# A nanobody against an Rpn family nuclease: learning an interface by mutation

The target is an Rpn family recombination-promoting nuclease/putative transposase from Phaeodactylibacter sp., and the binder is a nanobody. Every structure and outcome described here was computed; none was measured in a laboratory. Numbering runs sequentially along each chain.

Target sequence: MNINANKPHDEFFKAALGRKALAIAYLRAFLPKEIVHKLKLAELKLSNSSFITAKLKKVFSDIVYTCPYGDAEKEILLTFLLEHKSNPEKYPHLQLLRYQLEIWESHIQQNEPIKPVMPIVFYHGKKKWNQKPFEEYFALPDEGLRKYIPGFEYHLTDLSTL

Starting nanobody sequence: QVKLEESGGGLVQAGRSLRLSCAASEHLSNIAKMGWFRQAPGKERESVAVIIWLFGYKSYADSVKGRFTISRDNAKKTLYLQMNSLKPEDTAVYYCAAALIRNQNVVSWGQGTQVTVSS

Modelled complex:
Amino acid sequence: MNINANKPHDEFFKAALGRKALAIAYLRAFLPKEIVHKLKLAELKLSNSSFITAKLKKVFSDIVYTCPYGDAEKEILLTFLLEHKSNPEKYPHLQLLRYQLEIWESHIQQNEPIKPVMPIVFYHGKKKWNQKPFEEYFALPDEGLRKYIPGFEYHLTDLSTL
Amino acid sequence: QVKLEESGGGLVQAGRSLRLSCAASEHLSNIAKMGWFRQAPGKERESVAVIIWLFGYKSYADSVKGRFTISRDNAKKTLYLQMNSLKPEDTAVYYCAAALIRNQNVVSWGQGTQVTVSS
Repeated sequence: MNINANKPHDEFFKAALGRKALAIAYLRAFLPKEIVHKLKLAELKLSNSSFITAKLKKVFSDIVYTCPYGDAEKEILLTFLLEHKSNPEKYPHLQLLRYQLEIWESHIQQNEPIKPVMPIVFYHGKKKWNQKPFEEYFALPDEGLRKYIPGFEYHLTDLSTL
Repeated sequence: QVKLEESGGGLVQAGRSLRLSCAASEHLSNIAKMGWFRQAPGKERESVAVIIWLFGYKSYADSVKGRFTISRDNAKKTLYLQMNSLKPEDTAVYYCAAALIRNQNVVSWGQGTQVTVSS
């Protein structure tokens, strides 16, 4: 079996998350309540844009939504990232940061404000994906260096076995 | 944490069917993932079938595809495993497992129910 052995599952979740009602239901159930209540979910909008570069196509496909957030109703991006691999990504923060940089660079190139991006990863491989904070990937010699590690989190839906 | 109680196991001849039940102490809408696992003597526990609440997504082990069906009844707070065309190699202790939406890293397990399939 090639890298596309999980393709029927990818197509199922891509079709499901491309439906606004199901995307809203996911966001209400899985995101922190303090964030969800600030999302103007009635105005959630599916984008035709994809920010997956040629190098990332073998790792992810994306489904991009925009949504007004907070009292100022400033637009943010909610990106569903469907991971193709049978095994967890070893350095997920690096791939997600690369993806977000593509989005932000696109905003800059089009003379648009840089918008916040919430990456939400869907994983359906065979091994459980154990999330850990980005800072735990570093062997810090001193706590004074911690301030140079970017604060970065992502949301994971692990569809593997329990 | 959620309490899970399995039932419906027993001794059955090959080719016959059984239906396992798993009663949950929580409303199933609060459970992100539920599933059935099994452990045969001398073997490691393996996944049999999993259901993801929000998407209605169902996944099965290759060895049971087409023979086993996972389902649920929200009103009864019960997960089912319909096991058709049973084979001696399906002999195992079957466990129900669940993870709540608000704490998906913590898995609750039932006590297990024995299924024995004779030739």

## CDR3 and the first CDR2 contacts

Trial 1 put isoleucine in place of Ala99 and arginine in place of Asn105, both in CDR3. What the pair did to predicted binding was strengthen it, by a wide margin. Ala99 had only grazed the target's Leu162, whereas Ile99 packed against Leu159 and Leu162. Residue 105 stayed marginal, moving from the target's Lys128 to its Thr161. The binder also shifted, and the side chain of its Lys33 now hydrogen-bonded to the backbone of Leu159 instead of Asp158. The larger greasy side chain at 99 may have helped, but the mutations were not separated. Both were carried forward, as was every pair that ranked higher; the others were dropped.

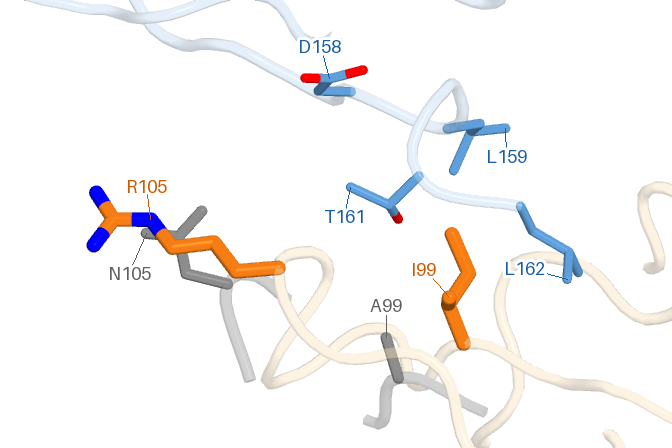
Isoleucine in place of Ala99 and arginine in place of Asn105, with old side chains in gray, new ones in orange and the target's Asp158, Leu159, Thr161 and Leu162 in blue. Dashes in these pictures mark polar contacts in a single prediction; the text goes by what most predictions agree on, which may be fewer bonds.

Trial 2 put proline in place of Ile52 in CDR2 and leucine in place of Ala97 in CDR3. This variant probably bound much less strongly, according to the prediction. Ile52 had packed on the target's Phe13 and Leu159, while Ala97 lay lightly against Leu162. No reliable placement emerged for the variant, so its new contacts are unknown. Proline's rigid ring may have disturbed the CDR2 loop, though Leu97 could share the blame.

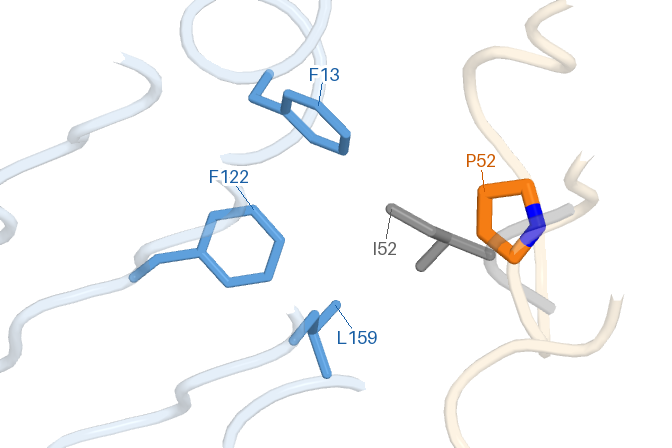
Proline in place of Ile52, laid onto the earlier design's pose near the target's Phe13, Phe122 and Leu159.

Trial 3 put aspartate in place of Asn103 and leucine in place of Gln104. Flag on this pair: a predicted affinity gain, plain in size. Residue 103 had no steady target contact before or after. Gln104 had packed on the target's Thr157, and its side chain had hydrogen-bonded to the backbone of Asp158. Leu104 gave up that bond but added packing on Leu159, and the residue's own backbone kept its hydrogen bond to Thr161. A greasy side chain probably suits Leu159 better. Both mutations joined the best design so far.

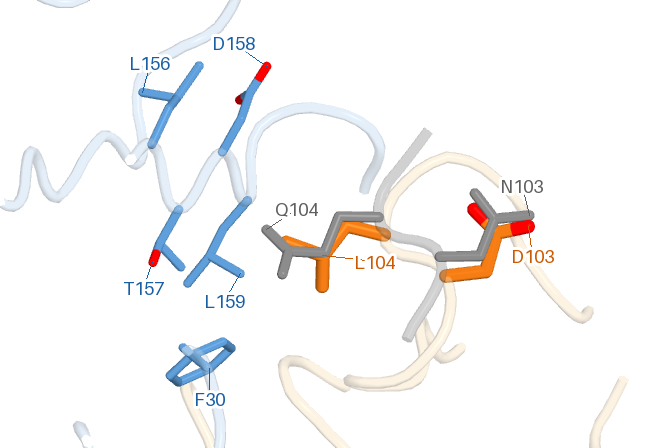
Leucine in place of Gln104 and aspartate in place of Asn103, near the target's Phe30, Leu156, Thr157, Asp158 and Leu159.

Trial 4 put serine in place of Phe55 in CDR2 and leucine in place of Ile101 in CDR3. As long as both were included, the binder was expected to fall far short of the best design so far. Phe55 had sat among the target's Phe12, Phe13, Ala16, Leu17, Leu22, Tyr26 and Phe122, and Ile101 had packed on Ala29 and Phe30. The variant's position could not be predicted with confidence. Serine is small and polar, a likely poor replacement in such greasy surroundings; the share due to Leu101 is unknown.

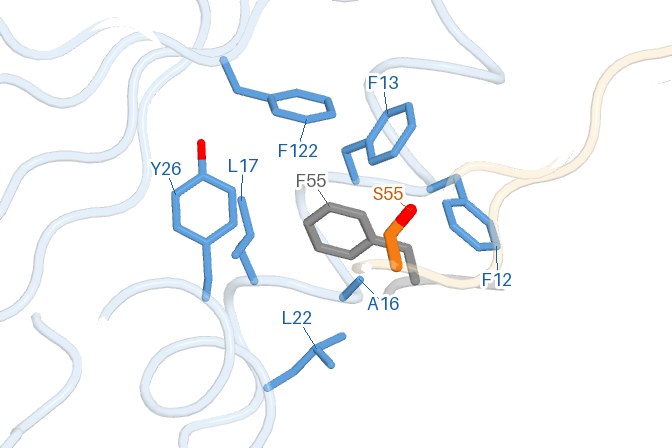
Serine in place of Phe55, laid onto the earlier design's pose among the target's Phe12, Phe13, Ala16, Leu17, Leu22, Tyr26 and Phe122.

## Around the target's Leu162

Trial 5 put tyrosine in place of Ala97 and lysine in place of Arg105. The variant's engagement with the target was predicted to fade, a plain loss. Tyr97 did pack on the target's Leu162, which Ala97 had only brushed. However, the binder's Lys33 and Ile99 lost their packing there, and Ile99 also left Leu159. Residue 105 kept its positive charge and its marginal role. The bulk of Tyr97 may have displaced better-placed neighbors.

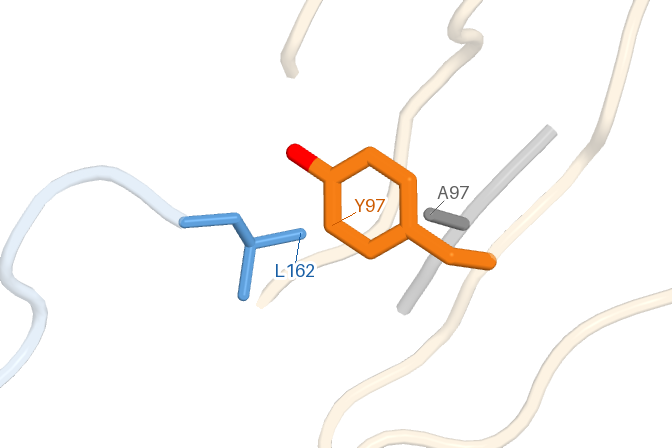
Tyrosine in place of Ala97, beside the target's Leu162.

Trial 6 put valine in place of Gly35 in CDR1 and leucine in place of Ala98 in CDR3. As for this pair, the binder ended up with far worse predicted binding. Both original residues had lightly touched the target's Leu162, and the variant yielded no dependable contacts to compare. Each new side chain is larger than the one it replaced, so crowding is a reasonable suspicion, but nothing shows which mutation mattered more.

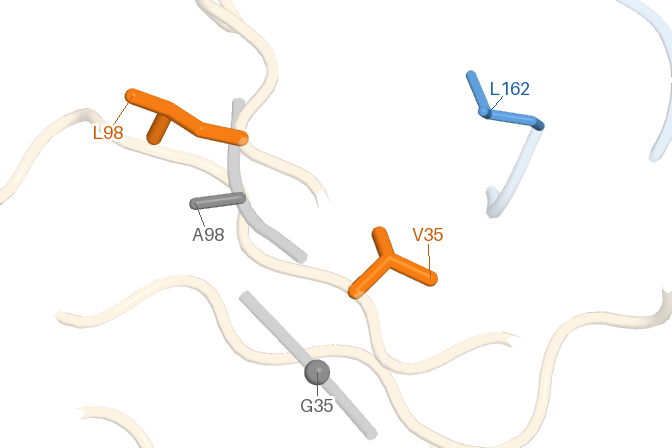
Valine in place of Gly35 and leucine in place of Ala98, near the target's Leu162.

Trial 7 put tryptophan in place of Ala97 and asparagine in place of Leu104. What this pair did to predicted binding was weaken it severely. Trp97 packed on the target's Leu162, yet Lys33 lost its packing there and Ile99 lost Leu159. Asn104 held no steady target contact: packing on Thr157 and Leu159 went, as did the backbone hydrogen bond to Thr161. Polar asparagine was probably a poor stand-in for leucine, although the bulky Trp97 may also have contributed.

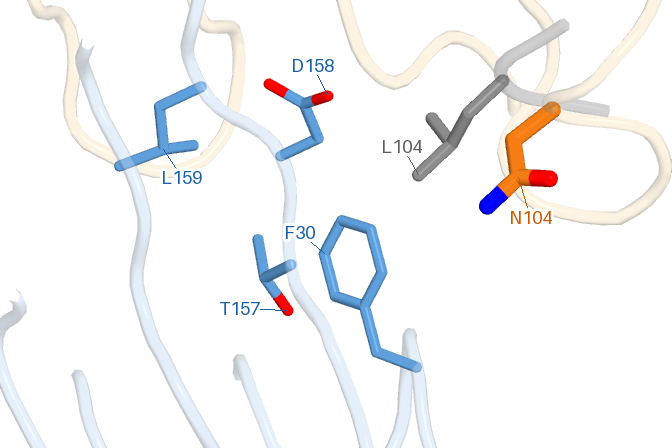
Asparagine in place of Leu104, near the target's Phe30, Thr157, Asp158 and Leu159.

## CDR2 aromatics and Lys33

Trial 8 put threonine in place of Tyr57 in CDR2 and tyrosine in place of Ile99 in CDR3. This variant probably bound far less strongly, by prediction. Tyr57 had hydrogen-bonded to the target's His9 and packed on His9, Phe12 and Phe13. Ile99 had packed on Leu159, Thr161 and Leu162. The prediction settled on no trustworthy pose. Threonine has no aromatic ring to offer the two phenylalanines, which may explain part of the loss.

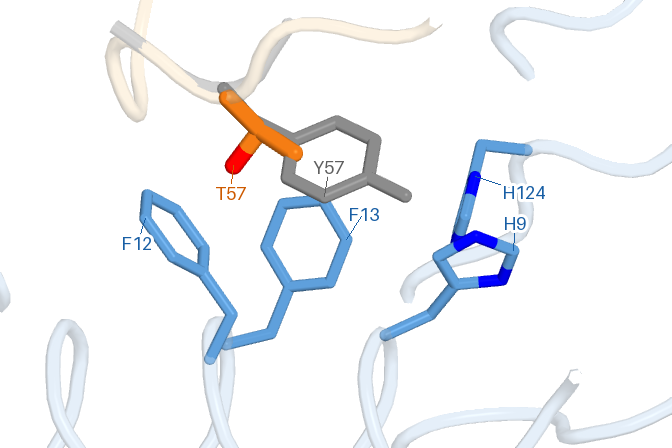
Threonine in place of Tyr57, laid onto the earlier design's pose near the target's His9, Phe12, Phe13 and His124.

Trial 9 put tryptophan in place of Lys33 in CDR1 and methionine in place of Phe55. Flag on this pair: a large predicted affinity loss. The side chain of Lys33 had hydrogen-bonded to the backbone of the target's Leu159 while packing on Leu162, and Phe55 had filled its greasy surroundings. Where the variant would sit remained unclear. Methionine is greasy but not aromatic, and tryptophan lacks lysine's charge; either change could have hurt.

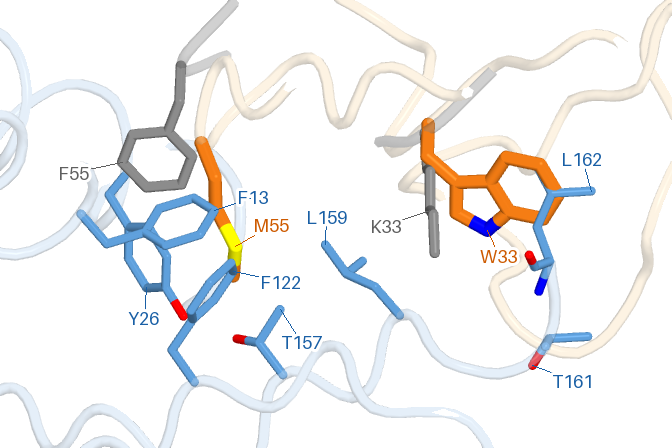
Methionine in place of Phe55 and tryptophan in place of Lys33, laid onto the earlier design's pose near the target's Phe13, Tyr26, Phe122, Thr157, Leu159, Thr161 and Leu162.

Trial 10 put leucine in place of Lys33 and phenylalanine in place of Tyr57. As long as both were present, the binder was expected to trail the best design so far by a wide margin. Again no firm pose was available. Leucine cannot make lysine's hydrogen bond to the target's backbone, nor phenylalanine tyrosine's bond to His9, so the loss of polar contacts is a plausible cause.

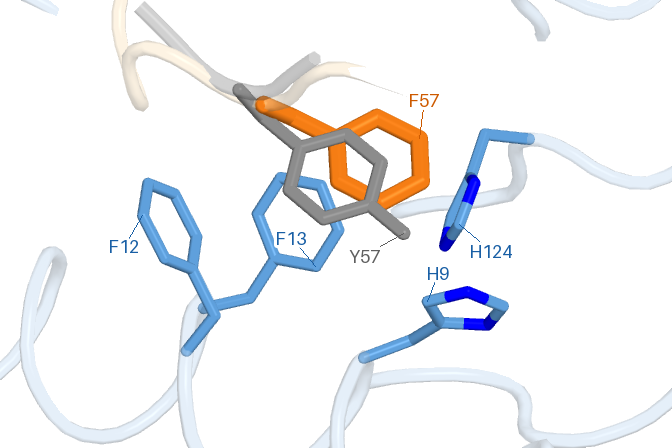
Phenylalanine in place of Tyr57, laid onto the earlier design's pose near the target's His9, Phe12, Phe13 and His124.

Trial 11 put asparagine in place of Tyr57 and isoleucine in place of Arg105. The variant's engagement with the target was predicted to fade drastically. The bound arrangement was too uncertain to read. Asparagine is polar but has no aromatic ring, so it probably could not replace Tyr57's packing on the target's Phe12 and Phe13. Arg105 had only skimmed Thr161, but its part in the result was not isolated.

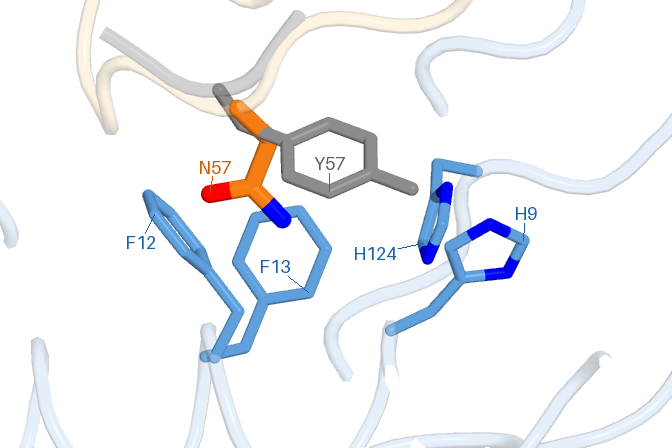
Asparagine in place of Tyr57, laid onto the earlier design's pose near the target's His9, Phe12, Phe13 and His124.

Trial 12 put tryptophan in place of Leu54 and phenylalanine in place of Tyr57. As for this pair, the binder ended up binding far worse in the prediction. This time the contacts could be read. Phe57 still packed on the target's His9, Phe12 and Phe13, and added His124, but lost the hydrogen bond to His9. Trp54 left Leu22 and Tyr26, kept Ala25, and reached Ala29 and Phe30. The missing hydroxyl of Tyr57 may matter, though Trp54 is an equally open suspect.

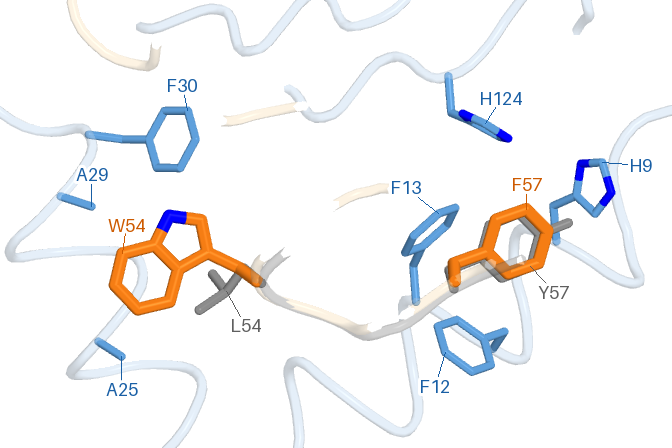
Phenylalanine in place of Tyr57 and tryptophan in place of Leu54, near the target's His9, Phe12, Phe13, Ala25, Ala29, Phe30 and His124.

## The rest of CDR2 and its neighbors

Trial 13 put leucine in place of Ile52 and valine in place of Ile99. What these two mutations did to predicted binding was weaken it greatly. Leu52 kept the target's Phe13 and Leu159 but lost His124. Val99 kept Leu162 but lost Leu159 and Thr161, as might be expected of a shorter side chain. These modest changes do not fully account for so large a drop.

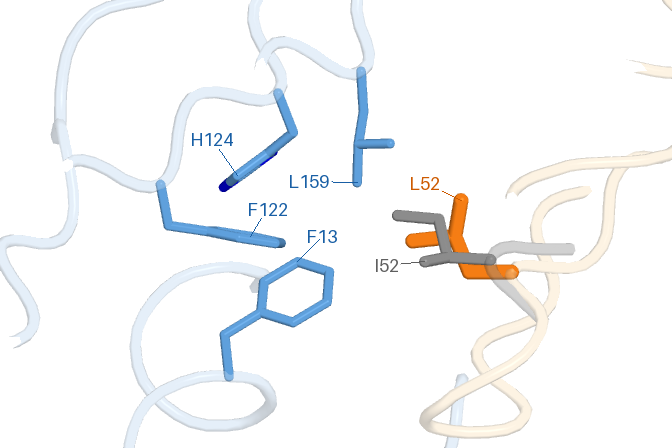
Leucine in place of Ile52, near the target's Phe13, Phe122, His124 and Leu159.

Trial 14 put leucine in place of Trp53 and aspartate in place of Gly56. This variant probably bound more strongly, by a plain predicted margin. Neither Trp53 nor Leu53 had a steady target contact, and residue 56 merely skimmed the target's Phe12 before and after. The contacts do not explain the gain. Both mutations were carried forward.

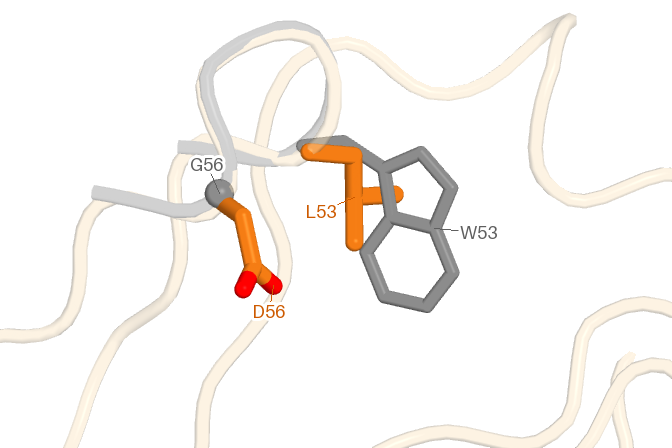
Aspartate in place of Gly56 and leucine in place of Trp53, with no target residue close enough to be drawn.

Trial 15 put valine in place of Ala32 in CDR1 and isoleucine in place of Phe55. Flag on this pair: a large predicted affinity loss. Ala32 had packed on the target's Phe30, and Phe55 on its usual cluster of greasy residues. The variant's contacts could not be assigned reliably. Isoleucine is greasy but lacks an aromatic ring, which may be what this site misses; Val32 remains a possible contributor.

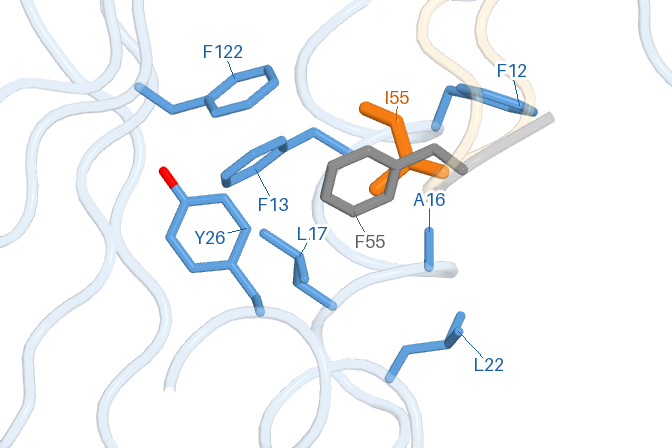
Isoleucine in place of Phe55, near the target's Phe12, Phe13, Ala16, Leu17, Leu22, Tyr26 and Phe122.

Trial 16 put isoleucine in place of Lys33 and serine in place of Asp56. As long as both were included, the binder was expected to perform far below the best design so far. Lys33's side chain had by then hydrogen-bonded to the backbone of both Leu159 and Leu162 on the target. No believable pose replaced that arrangement. Isoleucine cannot form such bonds, a likely handicap, while Asp56 had touched the target only lightly.

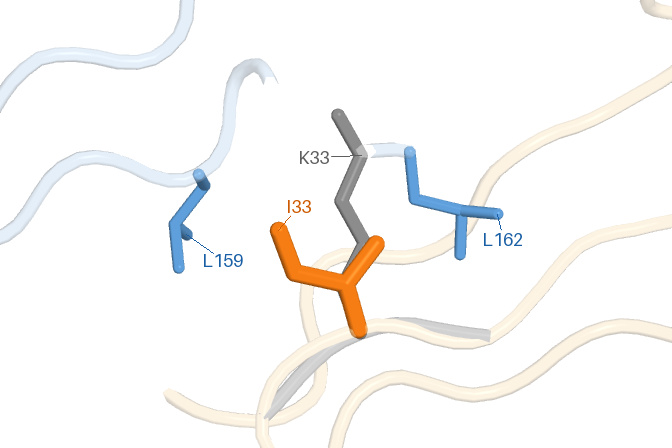
Isoleucine in place of Lys33, laid onto the earlier design's pose near the target's Leu159 and Leu162.

## Gly35 and Leu104

Trial 17 put lysine in place of Gly35 and aspartate in place of Leu104. The variant's engagement with the target was predicted to fade, a plain loss. Lys35 gained packing on the target's Leu162 and a side-chain hydrogen bond to its backbone. Asp104 kept its backbone hydrogen bond to Thr161 but lost the packing on Thr157 and Leu159. A charged side chain probably suits that greasy contact poorly, and the new contacts elsewhere did not make up the difference.

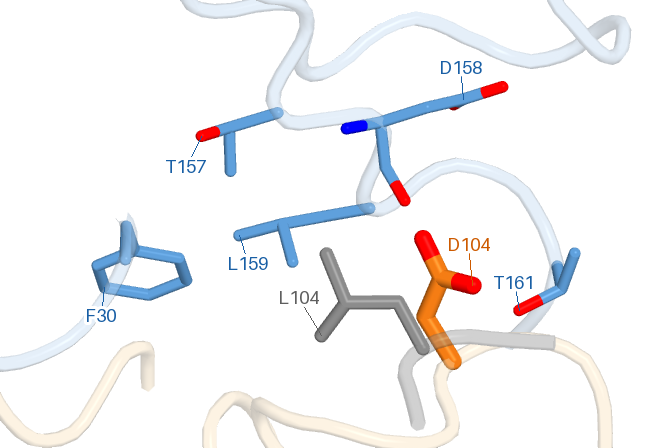
Aspartate in place of Leu104, near the target's Phe30, Thr157, Asp158, Leu159 and Thr161.

## The overall best design

The best design overall was the one reached in trial 14, predicted to bind far better than the start. It carries Leu53, Asp56, Ile99, Asp103, Leu104 and Arg105.

Final nanobody sequence: QVKLEESGGGLVQAGRSLRLSCAASEHLSNIAKMGWFRQAPGKERESVAVIILLFDYKSYADSVKGRFTISRDNAKKTLYLQMNSLKPEDTAVYYCAAILIRDLRVVSWGQGTQVTVSS

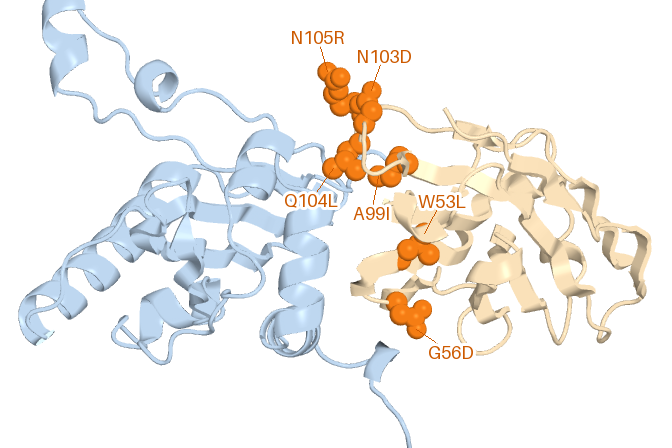
The whole final complex, with the target in pale blue, the binder in pale orange and the side chains that differ from the start as orange spheres.

## What this target wants from a binder

The predictions favor an aromatic residue at 55, set among the target's Phe12, Phe13, Leu17, Leu22, Tyr26 and Phe122. Serine, methionine and isoleucine all accompanied large losses there. Tyrosine is favored at 57, where it combines packing with a hydrogen bond to His9; even phenylalanine appeared only in losing pairs. Lysine is favored at 33 for its bonds to the target's backbone, and no greasy replacement ranked well.

Around the target's Leu159 and Leu162, the predictions favor isoleucine at 99 and leucine at 104, with isoleucine kept at 52. Polar or charged residues at 104 look worth avoiding, as do large side chains at 97, where leucine, tyrosine and tryptophan all came with losses. Gly35 is also best left alone on this evidence.

Most of these lessons keep some doubt, because mutations were made in pairs and never separated. The gain with Leu53 and Asp56 is a reminder that a better prediction does not always come with a visible new contact.